# Nanobody variants against sheeppox virus thymidine kinase

The target is thymidine kinase from sheeppox virus: MDYGYIHLIIGPMFSGKSTELIRIVKRYQIAQYKCCVVKYLKDIRYGNSVYTHDNNHVSAISTTLLYDVVDKIMNFDIIGIDEGQFFKDIVSFSENMANMGKIIIIAALDSTFQRKEFNDILKLIPLSEKVTKLNAVCMECYKDAAFSKRITKEKEIELIGGKEKYKSVCRKCYFLE

The starting nanobody, numbered sequentially like the target: EVQLVESGGRLVRTGGSLRLSCAASGSLDRYNLMGWFRQAPGKEREVVALIFWVDSITWHADFVKGRFTISRDNAKNTVYLQMNSLKPEDTAVYYCAARLLGSRQWYWGQGTQVTVSS

This is the structural model for those sequences.
């Protein structure tokens, strides 16, 4: 049997989840596996990085639904998924791909700015062979930060933004103000 | 052993409809992916539609979206391709394909000919 597996990388904003995802994918690429990274189409916060296979970069695919690009995904052995919390089809997609022998590495927020589960990400935990939870550095007190705090007035759960809208904080600093 | 037997291919007129069937050996839950591929003369085999076991998710190629529908009947161990609004360019040998759970290999049926006349 030649099953794949799921590696879920979770944590607050600014914890280095995407960096860890790329680090792992590049190791597989050095080992000559066919690798790609799927990005959420509407996430432009940190620029539009292009990952290409032919220049020591990883091939990049942008979409809003993972199954929309499944025909392209079939060509790759190792699938990195960034911003997994935004893909509504993440759970079934990851399970189906791992059952096909693919290795799925997901970087995602586990919790919203309200410290509640972010969409279906927690449903991946029982389906994953490995779960890595990263901390950020608290932007108020510089201790380990497990939480994302929204610093603006918007109430939307899915509000794409960076340091202008969010800070990483520890438990104590989450409740200040 | 995996056995896939297609049926239902025939000559139809442009605009017509046809349903292909693929009878699979054993229960369908042994396959994590099943699908339909086609190969026209002088062309590469191409994927038409896929059905995944988990959540019965389906995928259809752009050139058949809105016209073809893959489905399955677990009680009959059968996968179907409903083909509507057929065009001459749909003429091909259609193959049922499957992957066993945990396998990287595709298993193929014998193929069934679909011919769409003007």
């Amino acid at each position: 049997m030649d099953y794949g597996y799921i590696h879920l990388i979770i944590g607050p904003m600014f914890s280095g989840k995407s960096t860890e995802l790329i680090r792992i994918v590049k190791r597989y690429q050095i080992a000559q596996y066919k690798c790609c990274v799927v990005k959420y189409l509407k996430d432009i916060r940190y620029g539009n990085s292009v990952y290409t296979h032919d220049n020591n970069h990883v091939s990049a695919i942008s979409t809003t639904l993972l199954y929309d690009v499944v025909d392209k995904i079939m060509n790759f052995d190792i699938i990195g998924i960034d911003e997994g919390q935004f893909f509504k089809d993440i759970v079934s997609f990851s399970e189906n791909m791992a059952n096909m022998g693919k290795i799925i590495i997901i970087a995602a927020l586990d919790s919203t700015f309200q410290r509640k589960e972010f969409n279906d990400i927690l449903k991946l935990i029982p389906l994953s062979e490995k779960v890595t939870k990263l901390n950020a550095v608290c932007m108020e007190c510089y201790k380990d930060a497990a939480f994302s705090k929204r610093i603006t007035k918007e109430k939307e759960i899915e509000l794409i933004g960076g340091k202008e809208k969010y800070k990483s904080v520890c438990r104590k600093c989450y409740f200040l103000e | 052993e995996v056995q896939l037997v297609e049926s239902g291919g025939r000559l139809v007129r442009t605009g017509g409809s046809l349903r292909l069937s693929c009878a699979a050996s054993g229960s369908l839950d042994r396959y994590n992916l099943m699908g339909w591929f086609r190969q026209a003369p002088g062309k590469e085999r191409e994927v038409v539609a896929l059905i995944f076991w988990v959540d019965s998710i389906t995928w259809h190629a752009d050139f058949v979206k809105g016209r073809f529908t893959i489905s399955r009947d677990n009680a009959k161990n059968t996968v179907y391709l409903q083909m509507n609004s057929l065009k001459p360019e749909d003429t091909a040998v259609y193959y049922c394909a499957a992957r066993l759970l945990g396998s990287r290999q595709w298993y193929w049926g014998q193929g069934t000919q679909v011919t769409v006349s003007s």

All structures and effects on binding here are computed predictions, not measurements.

## Step 1: I57V and G102L

If I57V and G102L are introduced, predicted binding improves. In CDR2, the shorter V57 still rests against target Y67. In CDR3, L102 keeps glycine's backbone hydrogen bond to target N99 and adds packing against Y3 and N99. That extra burial may help, but the mutations are not separated here. Both enter the baseline.

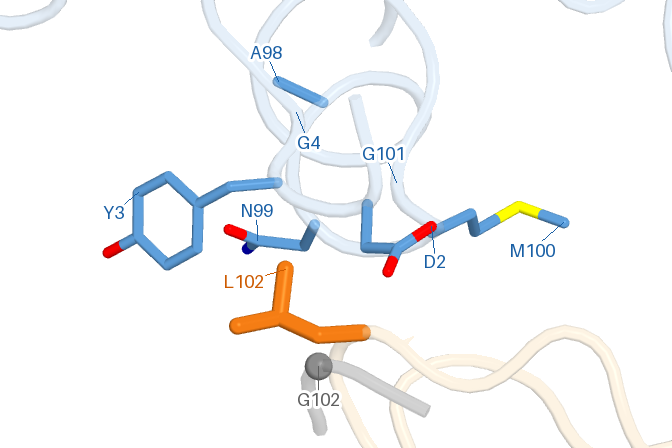
G102L near target Y3 and N99, with the old residue gray, the new one orange and target residues blue. Only one of the repeated predictions is pictured each time, with dashes for its possible hydrogen bonds; the text goes by what most predictions agree on, which may be fewer bonds.

## Step 2: F52W

Checked in silico, F52W looks like a wash. Tryptophan covers the same largely hydrophobic target patch as phenylalanine (Y67, V70, N96 and M97) and also touches M100. Binder D55 and W59 gain hydrogen bonds, but V54 loses its hold on target S92, E95 and N96, so the effects may cancel. F52 stays.

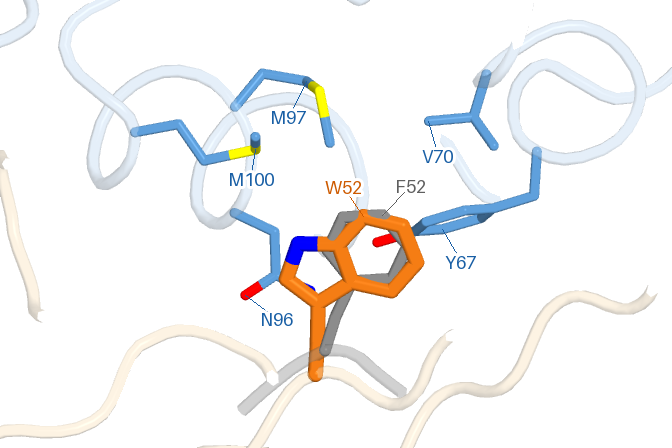
F52W among target Y67, V70, N96, M97 and M100.

## Step 3: N32S

For predicted binding, N32S is slightly beneficial. Asparagine and serine both lie against target N99 and M100 from this CDR1 position, so the contacts do not explain the small gain. S32 joins the baseline.

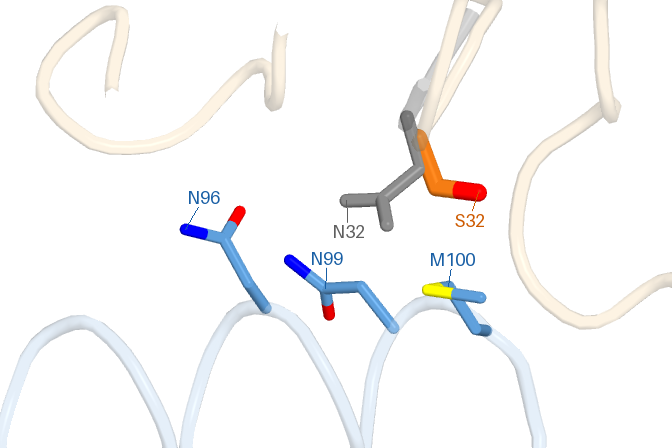
N32S beside target N96, N99 and M100.

## Step 4: L101D

With L101D, affinity is expected to decrease. Leucine leans on target N99, whereas aspartate only grazes it, and binder S32 and R99 lose their packing against target M100. A short, charged side chain probably covers this surface poorly and is costly to desolvate. The baseline keeps L101.

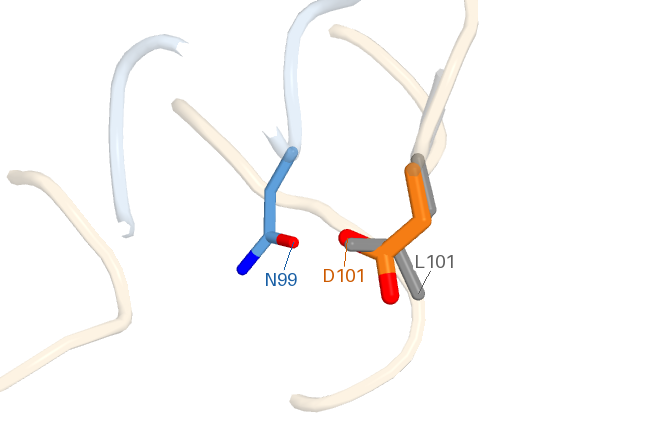
L101D next to target N99.

## Step 5: S103R, Q105E and W106L

What S103R, Q105E and W106L do, basically, is leave predicted binding as it was. All three are peripheral: residue 103 still skims target M100, 105 has no lasting contact, and 106 loses a faint touch on target M74. Binder S32, L33 and R99 each give up an interaction with target M100 at no evident net cost. None of the mutations is kept.

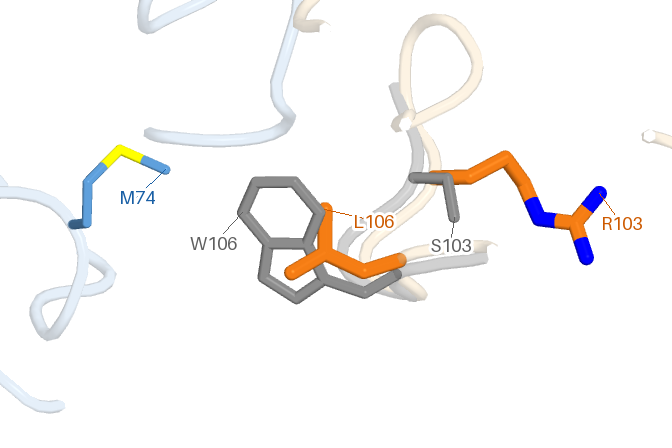
S103R and W106L, with target M74.

## Step 6: W59N and L102H

Predicted affinity goes down with W59N and L102H. W59 spans target V70 and D71; asparagine keeps V70 and hydrogen-bonds to the Y67 backbone, but lets go of D71. H102 retains the backbone bond to target N99 while shifting its packing from N99 to Y3. Losing the broad indole surface is a plausible cause, though either mutation could be responsible. Both are dropped.

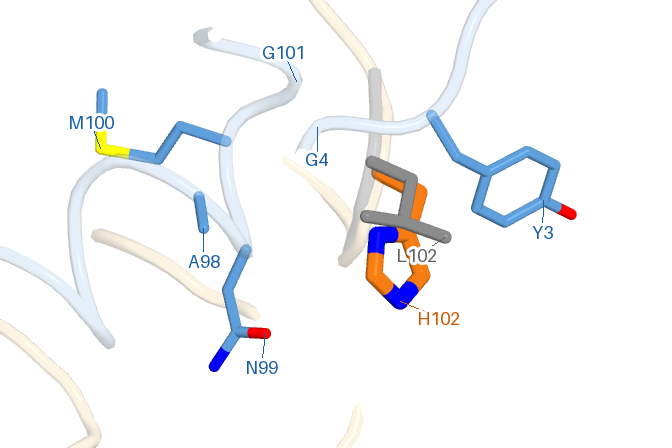
L102H near target Y3 and N99.

## Step 7: L33M and L101Y

If L33M and L101Y go in, modelled binding improves. M33 meets target M74 and M100, as leucine does, and Y101 takes over leucine's contact with target N99. Flexible methionine might fit the two target methionines more comfortably, but the unchanged partners leave the gain unexplained. Both enter the baseline.

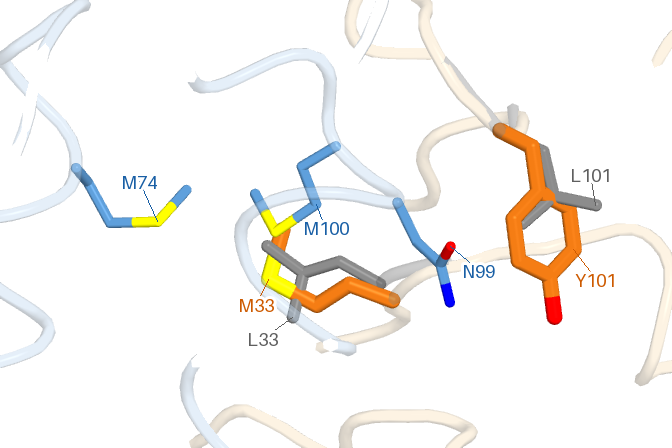
L33M and L101Y, with target M74, N99 and M100.

## Step 8: M33V and W106F

In silico, M33V with W106F looks like an even trade. Valine holds target M100 but no longer reaches M74, which binder residue 106 covers with either ring. Binder R104 swaps its salt bridge to target D77 for a hydrogen bond and packing with Y3. The baseline stands.

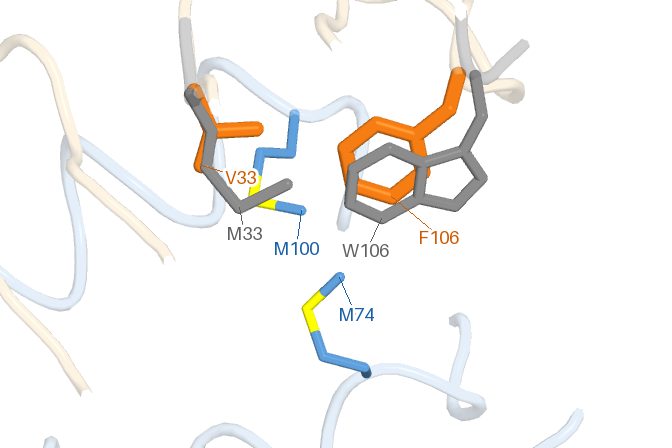
M33V and W106F beside target M74 and M100.

## Step 9: F52L, R99L and L102D

For predicted binding, the combination of F52L, R99L and L102D is severely detrimental. The complex cannot be modelled reliably, so the new contacts are unknown. The mutations remove the ring from the target's hydrophobic patch, eliminate the side chain that bonds to the target M100 backbone, and put a charge where leucine meets target N99. Any of these could contribute, and all are discarded.

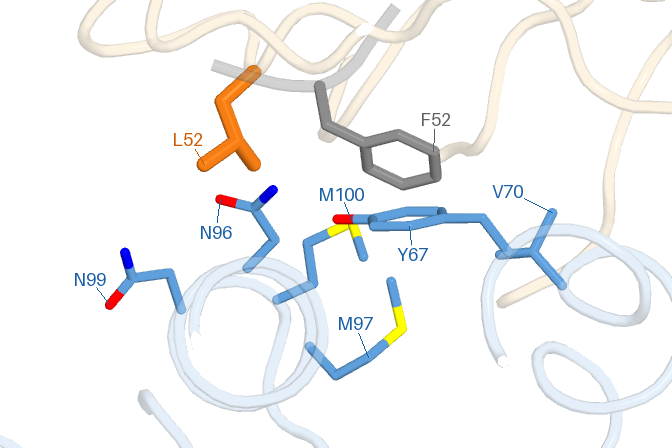
F52L, with target Y67, V70, N96, M97 and M100.

## Step 10: Y101L and S103R

With Y101L and S103R, affinity is expected to stay put. Leucine preserves tyrosine's contact with target N99, and arginine, like serine, hardly reaches M100. Binder S32 regains target M100, while binder V54 and D55 slip off target S92. The baseline is unchanged.

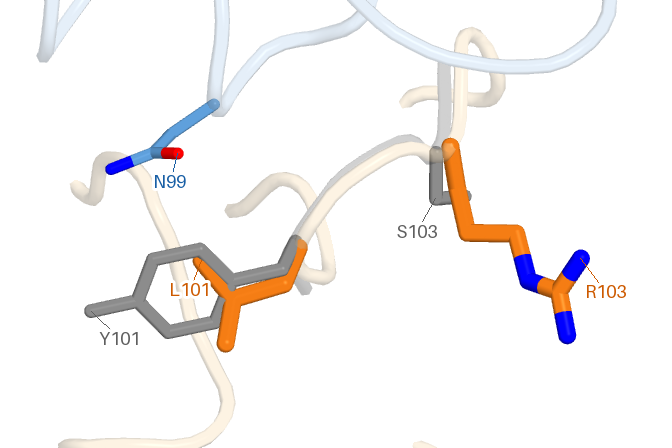
Y101L and S103R, with target N99.

## Step 11: L102G and S103G

L102G and S103G essentially leave modelled binding where it was. G102 gives up leucine's packing against target N99 but keeps the backbone hydrogen bond, and residue 103 stays marginal. The leucine side chain thus seems dispensable here, which cautions against crediting it alone for step 1. Neither glycine is adopted.

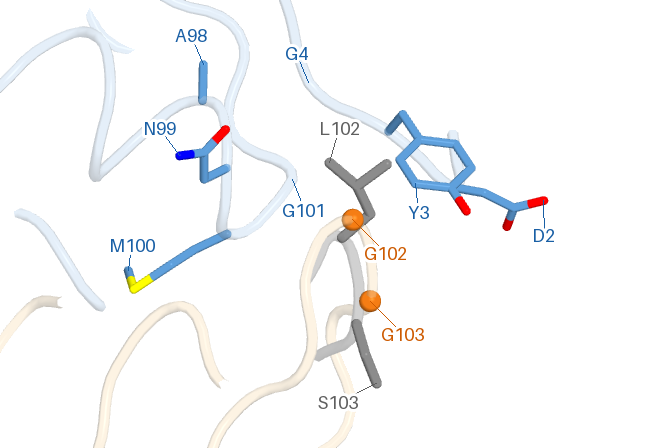
L102G and S103G near target D2, Y3, N99 and M100.

## Step 12: Y101L

Predicted affinity comes out flat for Y101L alone. Either residue sits against target N99. Elsewhere, binder S32 regains target M100, binder D55 leaves target S92, and binder R99 approaches the similarly positive target K102. Since tyrosine can be removed at little cost, L33M probably accounts for the gain in step 7. The baseline keeps Y101.

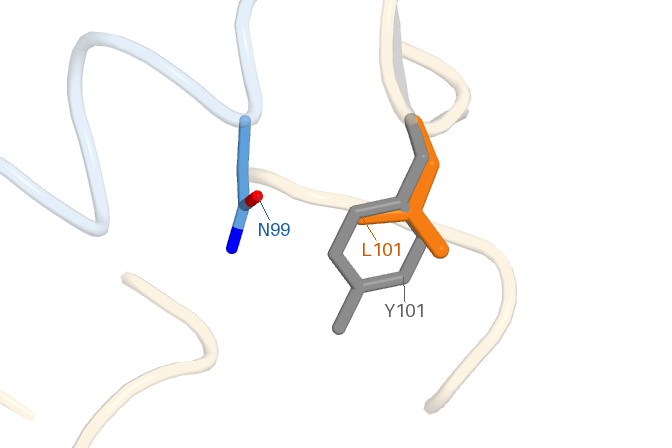
Y101L next to target N99.

## Step 13: M33V, R99Q and Y101L

If M33V, R99Q and Y101L are combined, predicted binding improves. V33 keeps target M100 but loses M74, and L101 still meets N99. Q99 forfeits arginine's hydrogen bond to the target M100 backbone and only brushes that residue.

Lost contacts hardly explain a gain, but charge might: neutral glutamine avoids the repulsion from target K102 that R99 risks in step 12. That remains an inference, because R99Q is never tested alone. All three enter the baseline.

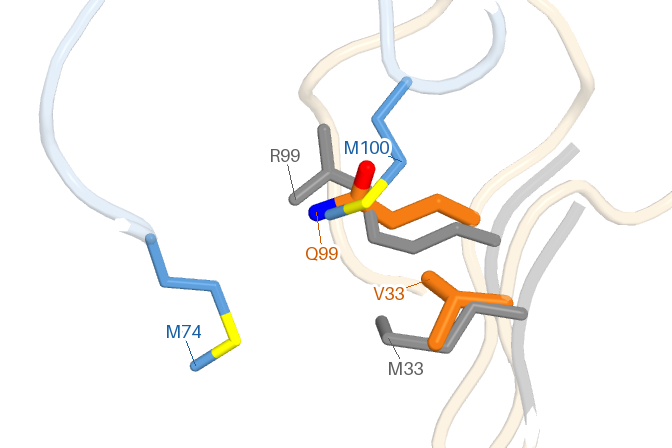
M33V and R99Q beside target M74 and M100.

## Step 14: V57P, Q99M and S103E

Checked computationally, V57P, Q99M and S103E make little difference. Proline maintains valine's contact with target Y67, methionine engages target M100 more fully than glutamine, and E103 stays at the fringe. Other contacts come and go, with binder D55 regaining target S92 and binder L102 losing target Y3. The baseline stays.

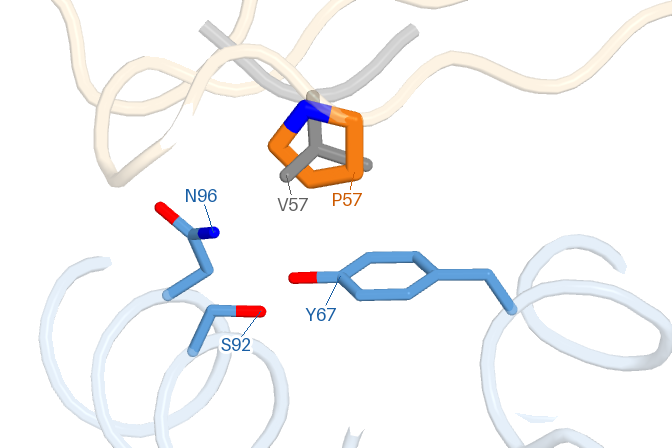
V57P near target Y67, S92 and N96.

## Step 15: L50N and V54L

For modelled binding, L50N with V54L is detrimental. V54 nestles against target S92, E95 and N96; leucine keeps the backbone hydrogen bond to N96 but packs only against E95. N50 loses a glancing contact with target V70 and leaves a polar group near M74. Either poorer fit at 54 or polarity at 50 could be the cause, and neither mutation is kept.

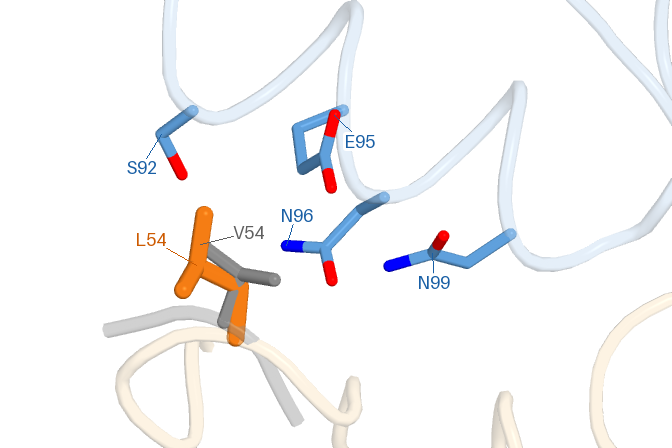
V54L beside target S92, E95 and N96.

## N32S, L33V, I57V, R99Q and G102L together

The best design is the baseline from step 13, which has a confidently modelled interface and is predicted to bind far better than the start.

Its sequence: EVQLVESGGRLVRTGGSLRLSCAASGSLDRYSVMGWFRQAPGKEREVVALIFWVDSVTWHADFVKGRFTISRDNAKNTVYLQMNSLKPEDTAVYYCAAQLLLSRQWYWGQGTQVTVSS

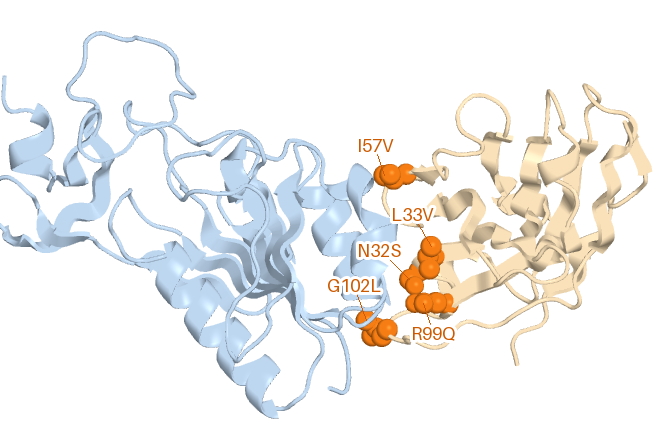
The final complex, with the target pale blue, the binder pale orange and side chains that differ from the start as orange spheres.

## What this target wants

The predictions favor mostly hydrophobic cover over the target's helical surface around Y67, V70, M74 and N96 to M100. In CDR2, that means aromatic rings at 52 and 59, a compact valine at 54 and a modest nonpolar residue at 57. In CDR1, they slightly favor serine at 32, with methionine or valine at 33 facing target M100.

In CDR3, they favor leucine or tyrosine at 101, a backbone hydrogen bond from 102 to target N99, and possibly an uncharged residue at 99. Binder R104 pairs with target D77 and binder W106 covers target M74, though neither contact appears essential, and positions 103 and 105 tolerate change.

The predictions argue against aspartate at binder position 101. Less certainly, since these mutations come in groups, they disfavor removing the rings at 52 or 59, enlarging 54, making 50 polar, or placing aspartate or histidine at 102.